# Mutating a nanobody against the LlaBIII specificity domain

The target was the Type ISP restriction-modification enzyme LlaBIII C-terminal specificity domain-containing protein.

Target sequence: MPYPTHTKTFIELVKLGGELRRIHLLESPSVEQYITQYPEDGSNIVEKPIYKHGNVYINDTQYFANVPEVAWTFYIGGYQPAQKWLKDRKDRALDFEDILHYQKIIVALTETNRIMQEIDTVLVEI

Starting nanobody, numbered sequentially: QVQLVETGGGLVQPGGSLRLSCTASGFTFSDASMNWVRQAPGKGLEWLSGINGGGDYTYYVDSVKGRFTISRDNAKNTLYLQMNSLQPDDTAVYFCARGPFLVINGRVYSSYWGQGTQVTVSS

Predicted complex (target, then binder):
Amino acid sequence: MPYPTHTKTFIELVKLGGELRRIHLLESPSVEQYITQYPEDGSNIVEKPIYKHGNVYINDTQYFANVPEVAWTFYIGGYQPAQKWLKDRKDRALDFEDILHYQKIIVALTETNRIMQEIDTVLVEI
Amino acid sequence: QVQLVETGGGLVQPGGSLRLSCTASGFTFSDASMNWVRQAPGKGLEWLSGINGGGDYTYYVDSVKGRFTISRDNAKNTLYLQMNSLQPDDTAVYFCARGPFLVINGRVYSSYWGQGTQVTVSS
């Protein structure tokens, strides 16, 4: 016999779980709702990635703007994808597809954090 | 066919305010991130502000933080820029643009642009 609270909670958990799966497969439209910018031209060569005041500098002059700190520091297993992806590309020039892909990574991490917080809220209400 | 139409520009005195509007058609507006970009006389394009499809993340270049407010009404397919405390340096053509603002190898990537609306701040 479903109670209104348990039915609503179950529907919310199924919805959130489905959204996480789509984000991890890069199938959700939300990963294409880019929140970062790449406003400075230059060599596109990755040197030492540095996070400063919402910007991820890939070299002295170029950066991804508007990177949420929760995405920059987010852990999956033993590593931080937003940091490792850039570090693995040290001394290489990012092309257009690389830059667009990094923007998708940041949206995906930001949305994963939001969804996990929503799941925690739903579970507290049970 | 994607179309973006900016309105609300005009002449205003220093310290004044204007509200720009951008009406969008030809795509699912609520799925698209949107931006305001300007071009001052004799200058290049300057990204000012961005907003995601849902409207819950907003971003600003430092020079306009606290003065400009981006917003959107997805039911009306309209993007807004509220501009307060305008100064002569804000004189420019203002464009709305769909998608992220990227500058890569001398090219500006933003999927679609409006024709722009002129903002002139002069005493």

All structures and outcomes below were predicted by computer, and none was tested in the laboratory.

## Design 1

The nanobody received threonine in place of Ser33 and glycine in place of Val103. Ser33, in CDR1, grazed target Tyr34. Val103, in CDR3, shared a backbone hydrogen bond with target Tyr38 and rested against Pro39 and Asp41.

Predicted affinity decreased sharply, and no reliable binding pose emerged. Glycine may have loosened the backbone pairing, although its effect was not isolated.

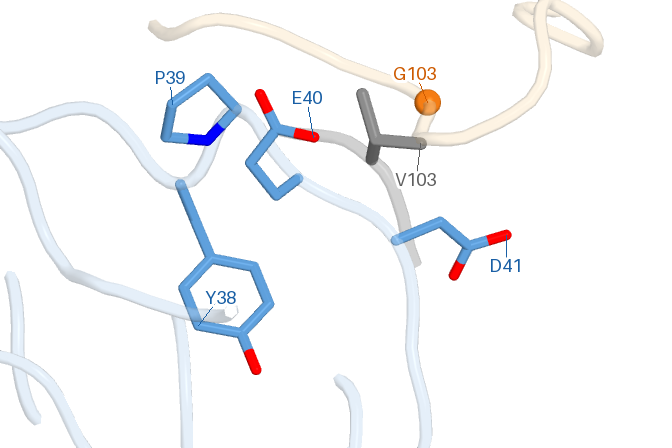
Glycine in place of Val103, overlaid on the parent pose near target Tyr38 to Asp41, with the old side chain gray, the new residue orange and the target blue. Each close-up shows one of several predicted models, with close polar atoms joined by dashes; the text goes by what most predictions agree on, which may be fewer bonds.

## Design 2

The sole mutation was tryptophan in place of Pro100, a CDR3 residue lying against target Tyr34.

This design ranked far below the parent sequence and could not be placed confidently on the target. The bulky indole probably did not fit, or the loop needed proline's rigidity.

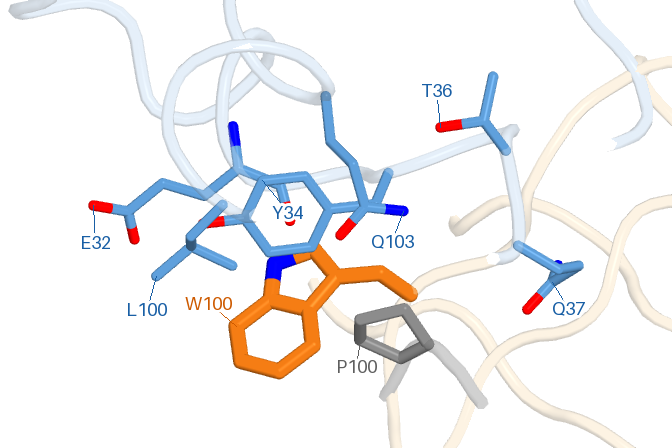
Tryptophan in place of Pro100, overlaid on the parent pose near target Tyr34, Gln37 and Gln103.

## Design 3

CDR3 received phenylalanine in place of Ile104, which had touched target Tyr38, Phe96 and Ile99.

Predicted affinity increased, and this became the parent sequence. The ring met target Asn44, Asp95, Phe96 and Ile99, while binder Leu102 gained contact with target Phe96. A broader hydrophobic side chain may have covered this partly nonpolar patch better in this setting.

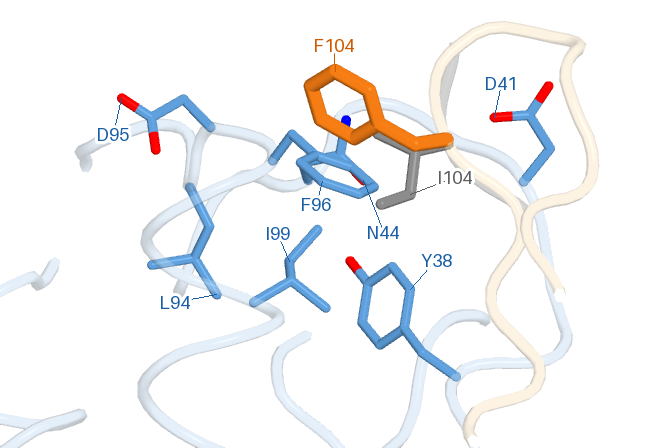
Phenylalanine in place of Ile104, with target Asn44, Asp95, Phe96 and Ile99.

## Design 4

This design put tryptophan in place of Ser33, asparagine in place of both Val103 and Phe104, and arginine in place of Gly106. Ser33 had hydrogen-bonded to the backbone of target Tyr34. In CDR3, Val103 had paired with target Tyr38, Phe104 had covered the target's Phe96 patch, and the Gly106 backbone had bonded to target Asp41.

It underperformed badly in silico, yielding no dependable pose. Polar groups at packing sites and bulk at formerly small positions were both plausible causes.

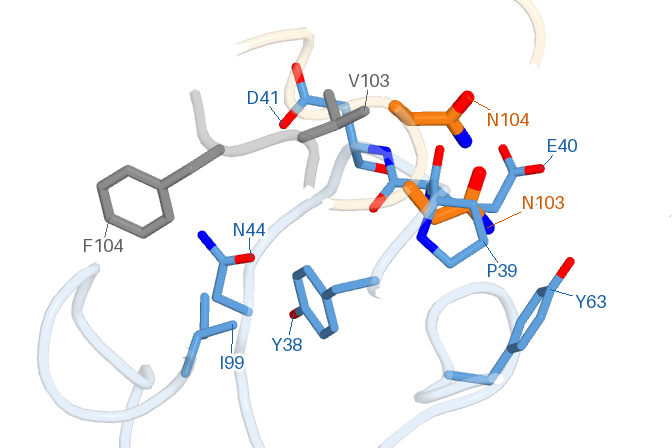
Asparagine in place of Val103 and Phe104, overlaid on the parent pose near target Tyr38, Asp41, Asn44 and Ile99.

## Design 5

The mutations were arginine in place of Tyr59, isoleucine in place of Phe101, threonine in place of Leu102 and phenylalanine in place of Tyr109. Tyr59, in CDR2, had touched target Gly54 and Asn66. In CDR3, Phe101 had lain along target Gln37 to Pro39, while Leu102 and Tyr109 both met target Phe96.

The result was far inferior by the score, and its pose was uncertain. Weaker aromatic and hydrophobic packing was a likely cause, though no single mutation could be blamed.

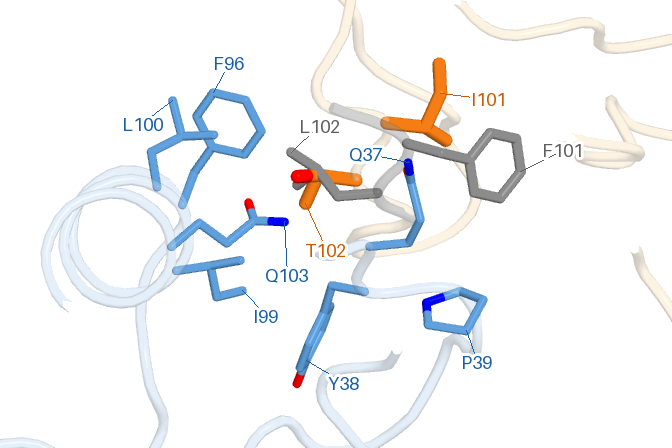
Threonine in place of Leu102 and isoleucine in place of Phe101, with target Gln37, Pro39, Phe96 and Ile99.

## Design 6

Next came leucine in place of Ser33 and isoleucine in place of Thr58. Ser33 had bonded to the backbone of target Tyr34, whereas Thr58, in CDR2, had no persistent contact.

Predicted affinity increased greatly, and both mutations were kept. Leu33 nestled against target Tyr34, Ile35 and Gln37, while Ile58 only brushed target Asn66. Binder Asn52 and Tyr57 now reached target Ile35, and the Tyr57 backbone bonded to target Asn66. Nonpolar packing around target Ile35 probably outweighed the lost serine bond, although either mutation could have contributed.

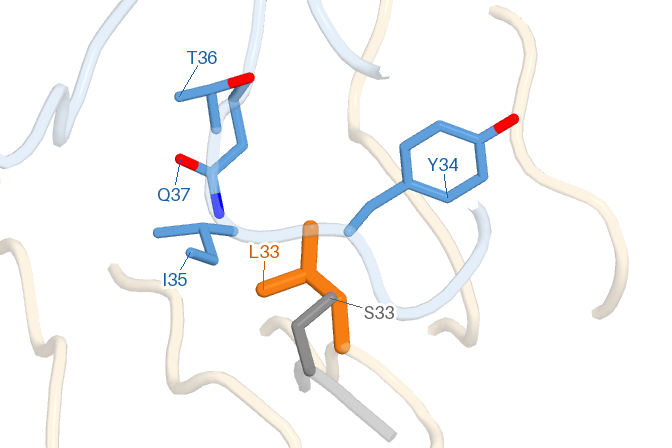
Leucine in place of Ser33, with target Tyr34 to Gln37.

## Design 7

This design carried phenylalanine in place of Tyr57, alanine in place of Ile58, glutamate in place of Pro100 and serine in place of Gly106. Tyr57 had touched target Ile35, Pro68 and Thr110, and Ile58 had brushed target Asn66. Pro100 had met target Tyr34 and Gln103, and Gly106 had bonded to target Asp41.

It ranked much lower than the parent sequence, with no trustworthy pose. Burying glutamate's charge or restricting the glycine backbone might have been responsible.

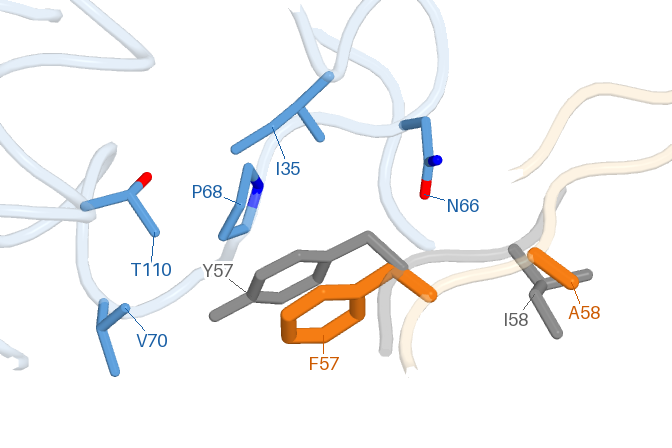
Phenylalanine in place of Tyr57 and alanine in place of Ile58, overlaid on the parent pose near target Ile35, Asn66, Pro68 and Thr110.

## Design 8

CDR3 received lysine in place of Val103 and glycine in place of Asn105. Val103 had run along target Tyr38 to Asp41, and Asn105 had hydrogen-bonded to target Asp41 and Asn44.

A large decrease in predicted affinity followed. Lysine retained valine's contacts, but glycine kept only the backbone bond to target Asp41. Binder Pro100 and Leu102 also parted from target Gln103 and Ile99, respectively. The missing amide and added flexibility made glycine the likelier cause.

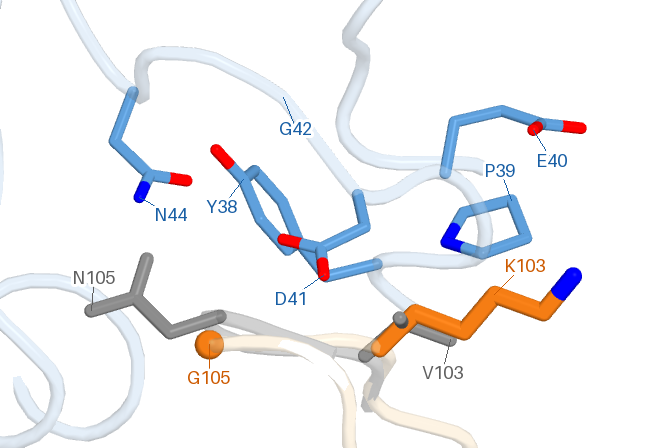
Lysine in place of Val103 and glycine in place of Asn105, with target Tyr38 to Gly42 and Asn44.

## Design 9

The nanobody received glutamate in place of Asp56, isoleucine in place of Leu102, lysine in place of Val103 and alanine in place of Ser110. Asp56 in CDR2 and Ser110 in CDR3 had no lasting contacts. Leu102 had touched target Tyr38, Phe96, Ile99 and Leu100, and Val103 had followed target Tyr38 to Asp41.

This design outperformed the parent sequence in silico and replaced it. Ile102 no longer reached target Leu100, and the other contacts persisted, so packing did not explain the gain. Lys103 may have complemented the acidic target residues Glu40 and Asp41. Its acceptance here also cast more suspicion on the glycine in Design 8.

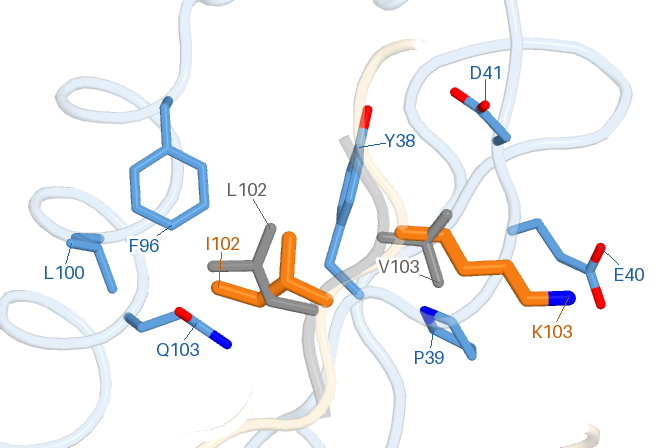
Isoleucine in place of Leu102 and lysine in place of Val103, with target Tyr38, Glu40, Asp41 and Phe96.

## Design 10

The mutations were threonine in place of Ile58, arginine in place of Lys103, isoleucine in place of Phe104 and proline in place of Arg107. Ile58 and Arg107 had skimmed target Asn66 and Asp41, respectively. Lys103 had paired with target Tyr38, and Phe104 had covered the target's Phe96 patch.

By the score, the design was markedly inferior. Arg103 added a bond to the backbone of target Pro39, but Ile104 missed target Phe96 and binder Pro100 left target Gln103. Pro107 made no stable contact and may have distorted CDR3, though its effect was not isolated.

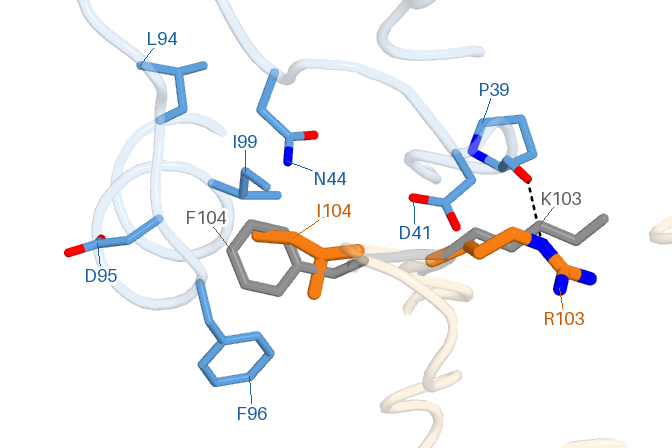
Isoleucine in place of Phe104 and arginine in place of Lys103, with target Pro39, Asp41, Phe96 and Ile99.

## Design 11

Isoleucine in place of Phe104 was then tested alone. The ring had contacted target Asn44, Asp95, Phe96 and Ile99.

Predicted affinity was essentially unchanged, and the parent sequence was retained. Isoleucine reached the same residues. Binder Leu33 gained contact with target Gln37, while Lys103 lost its packing against target Pro39 and Glu40. Phenylalanine's earlier advantage thus seemed to depend on context, and this mutation alone could not account for Design 10.

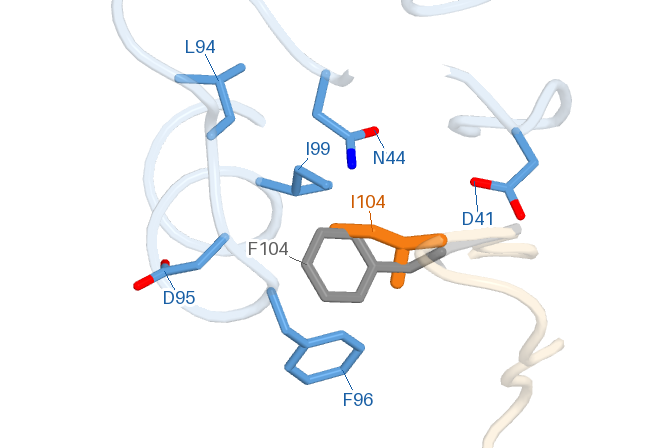
Isoleucine in place of Phe104, with target Asn44, Asp95, Phe96 and Ile99.

## Design 12

This design put phenylalanine in place of Asn52, leucine in place of Tyr57, and asparagine in place of both Ile58 and Pro100. Asn52 and Tyr57 had both touched target Ile35, Ile58 had grazed target Asn66, and Pro100 had met target Tyr34 and Gln103.

It ranked far lower. Phe52 still reached target Ile35, and Asn100 hydrogen-bonded to target Gln103, but Leu57 retained only a glancing contact with target Asn66. Losing the tyrosine's packing or the proline's constraint probably cost more than the new bond supplied.

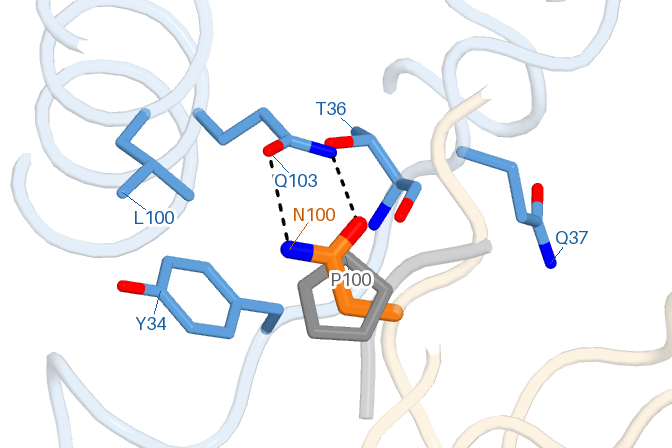
Asparagine in place of Pro100, with target Tyr34, Gln37 and Gln103.

## Design 13

The nanobody carried isoleucine in place of Asp31, leucine in place of Pro100, and serine in place of both Asn52 and Asn105. Asp31, in CDR1, had touched target Gln33, and Asn52 had touched target Ile35. Pro100 had met target Tyr34 and Gln103, and Asn105 had bonded to target Asp41 and Asn44.

Predicted affinity decreased steeply. On the target, contacts with Gln33 and Ile35 faded, leucine missed Gln103, and the Asn44 bond disappeared. Binder Tyr57 also lost its bond to target Asn66. Serine was probably too short to replace either asparagine, and several losses may have added up.

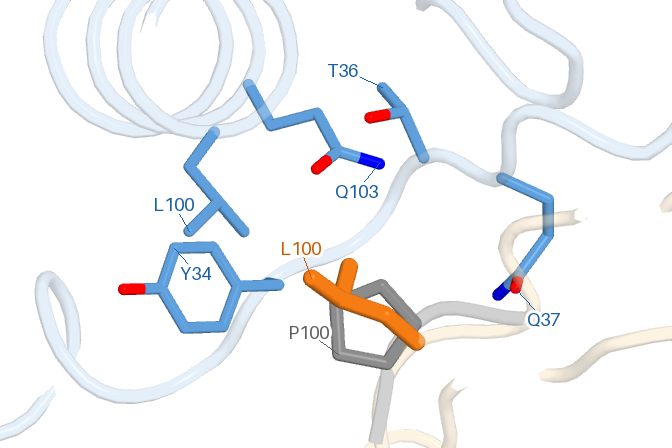
Leucine in place of Pro100, with target Tyr34, Gln37 and Gln103.

## Design 14

The only mutation was threonine in place of Tyr57. This CDR2 residue had rested against target Ile35, Pro68 and Thr110, with its backbone bonded to Asn66.

The design underperformed the parent sequence by a wide margin in silico. Thr57 held no lasting contact, and binder Asn52 also separated from target Ile35. Gains around target Gln37 did not compensate. A short side chain apparently could not span the surface that the ring had covered.

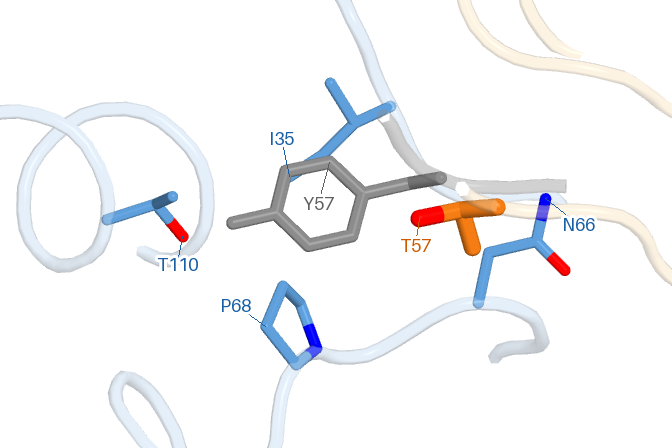
Threonine in place of Tyr57, with target Ile35, Asn66, Pro68 and Thr110.

## Design 15

This design combined leucine in place of Asn35 with asparagine in place of Pro100. Asn35, in CDR1, had hydrogen-bonded to target Gln37, and Pro100 had touched target Tyr34 and Gln103.

It was greatly inferior by the score. Leu35 touched target Gln37 without bonding, while Asn100 again bonded to target Gln103. Binder Asp31, Leu33 and Asn52 lost contacts along target Gln33 to Ile35, suggesting that one or both mutations had shifted the loops.

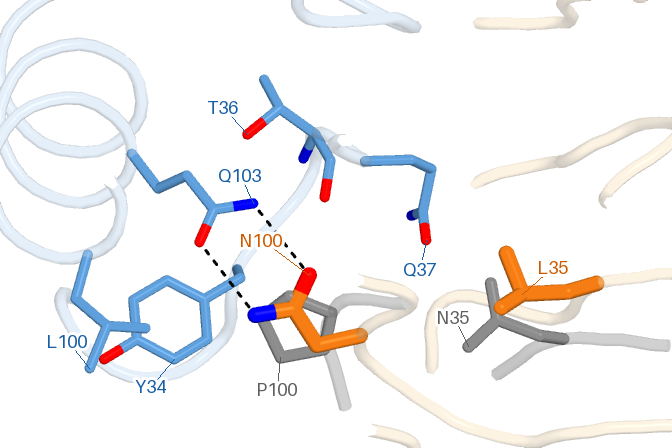
Asparagine in place of Pro100 and leucine in place of Asn35, with target Tyr34, Gln37 and Gln103.

## The resulting nanobody

Design 9 was the best overall, ranking far above the start with a confidently predicted interface. It carried Leu33, Glu56, Ile58, Ile102, Lys103, Phe104 and Ala110.

Final sequence: QVQLVETGGGLVQPGGSLRLSCTASGFTFSDALMNWVRQAPGKGLEWLSGINGGGEYIYYVDSVKGRFTISRDNAKNTLYLQMNSLQPDDTAVYFCARGPFIKFNGRVYASYWGQGTQVTVSS

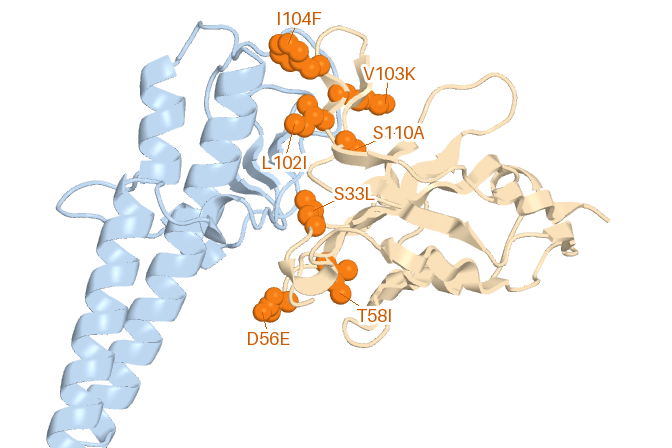
The final complex, with the target pale blue, the nanobody pale orange and the mutated side chains as orange spheres.

The predictions favored a CDR3 that paired its backbone with target Tyr38 through Phe101 and Lys103, and bonded to target Asp41 and Asn44 through Asn105, with Gly106 also holding Asp41. The target's Phe96 and Ile99 patch suited hydrophobic side chains: leucine or isoleucine at binder position 102, and phenylalanine or isoleucine at 104. Around target Ile35, the preferred arrangement combined aliphatic Leu33, introduced alongside Ile58, with the broad ring of Tyr57.

The predictions argued most directly against shortening binder Tyr57 or putting a bulky residue in place of Pro100. Every design lacking that proline ranked far lower, even with a new hydrogen bond. Evidence from combined mutations also discouraged glycine at binder position 103, polar residues at 102 or 104, and removal of the amides at 35 and 105.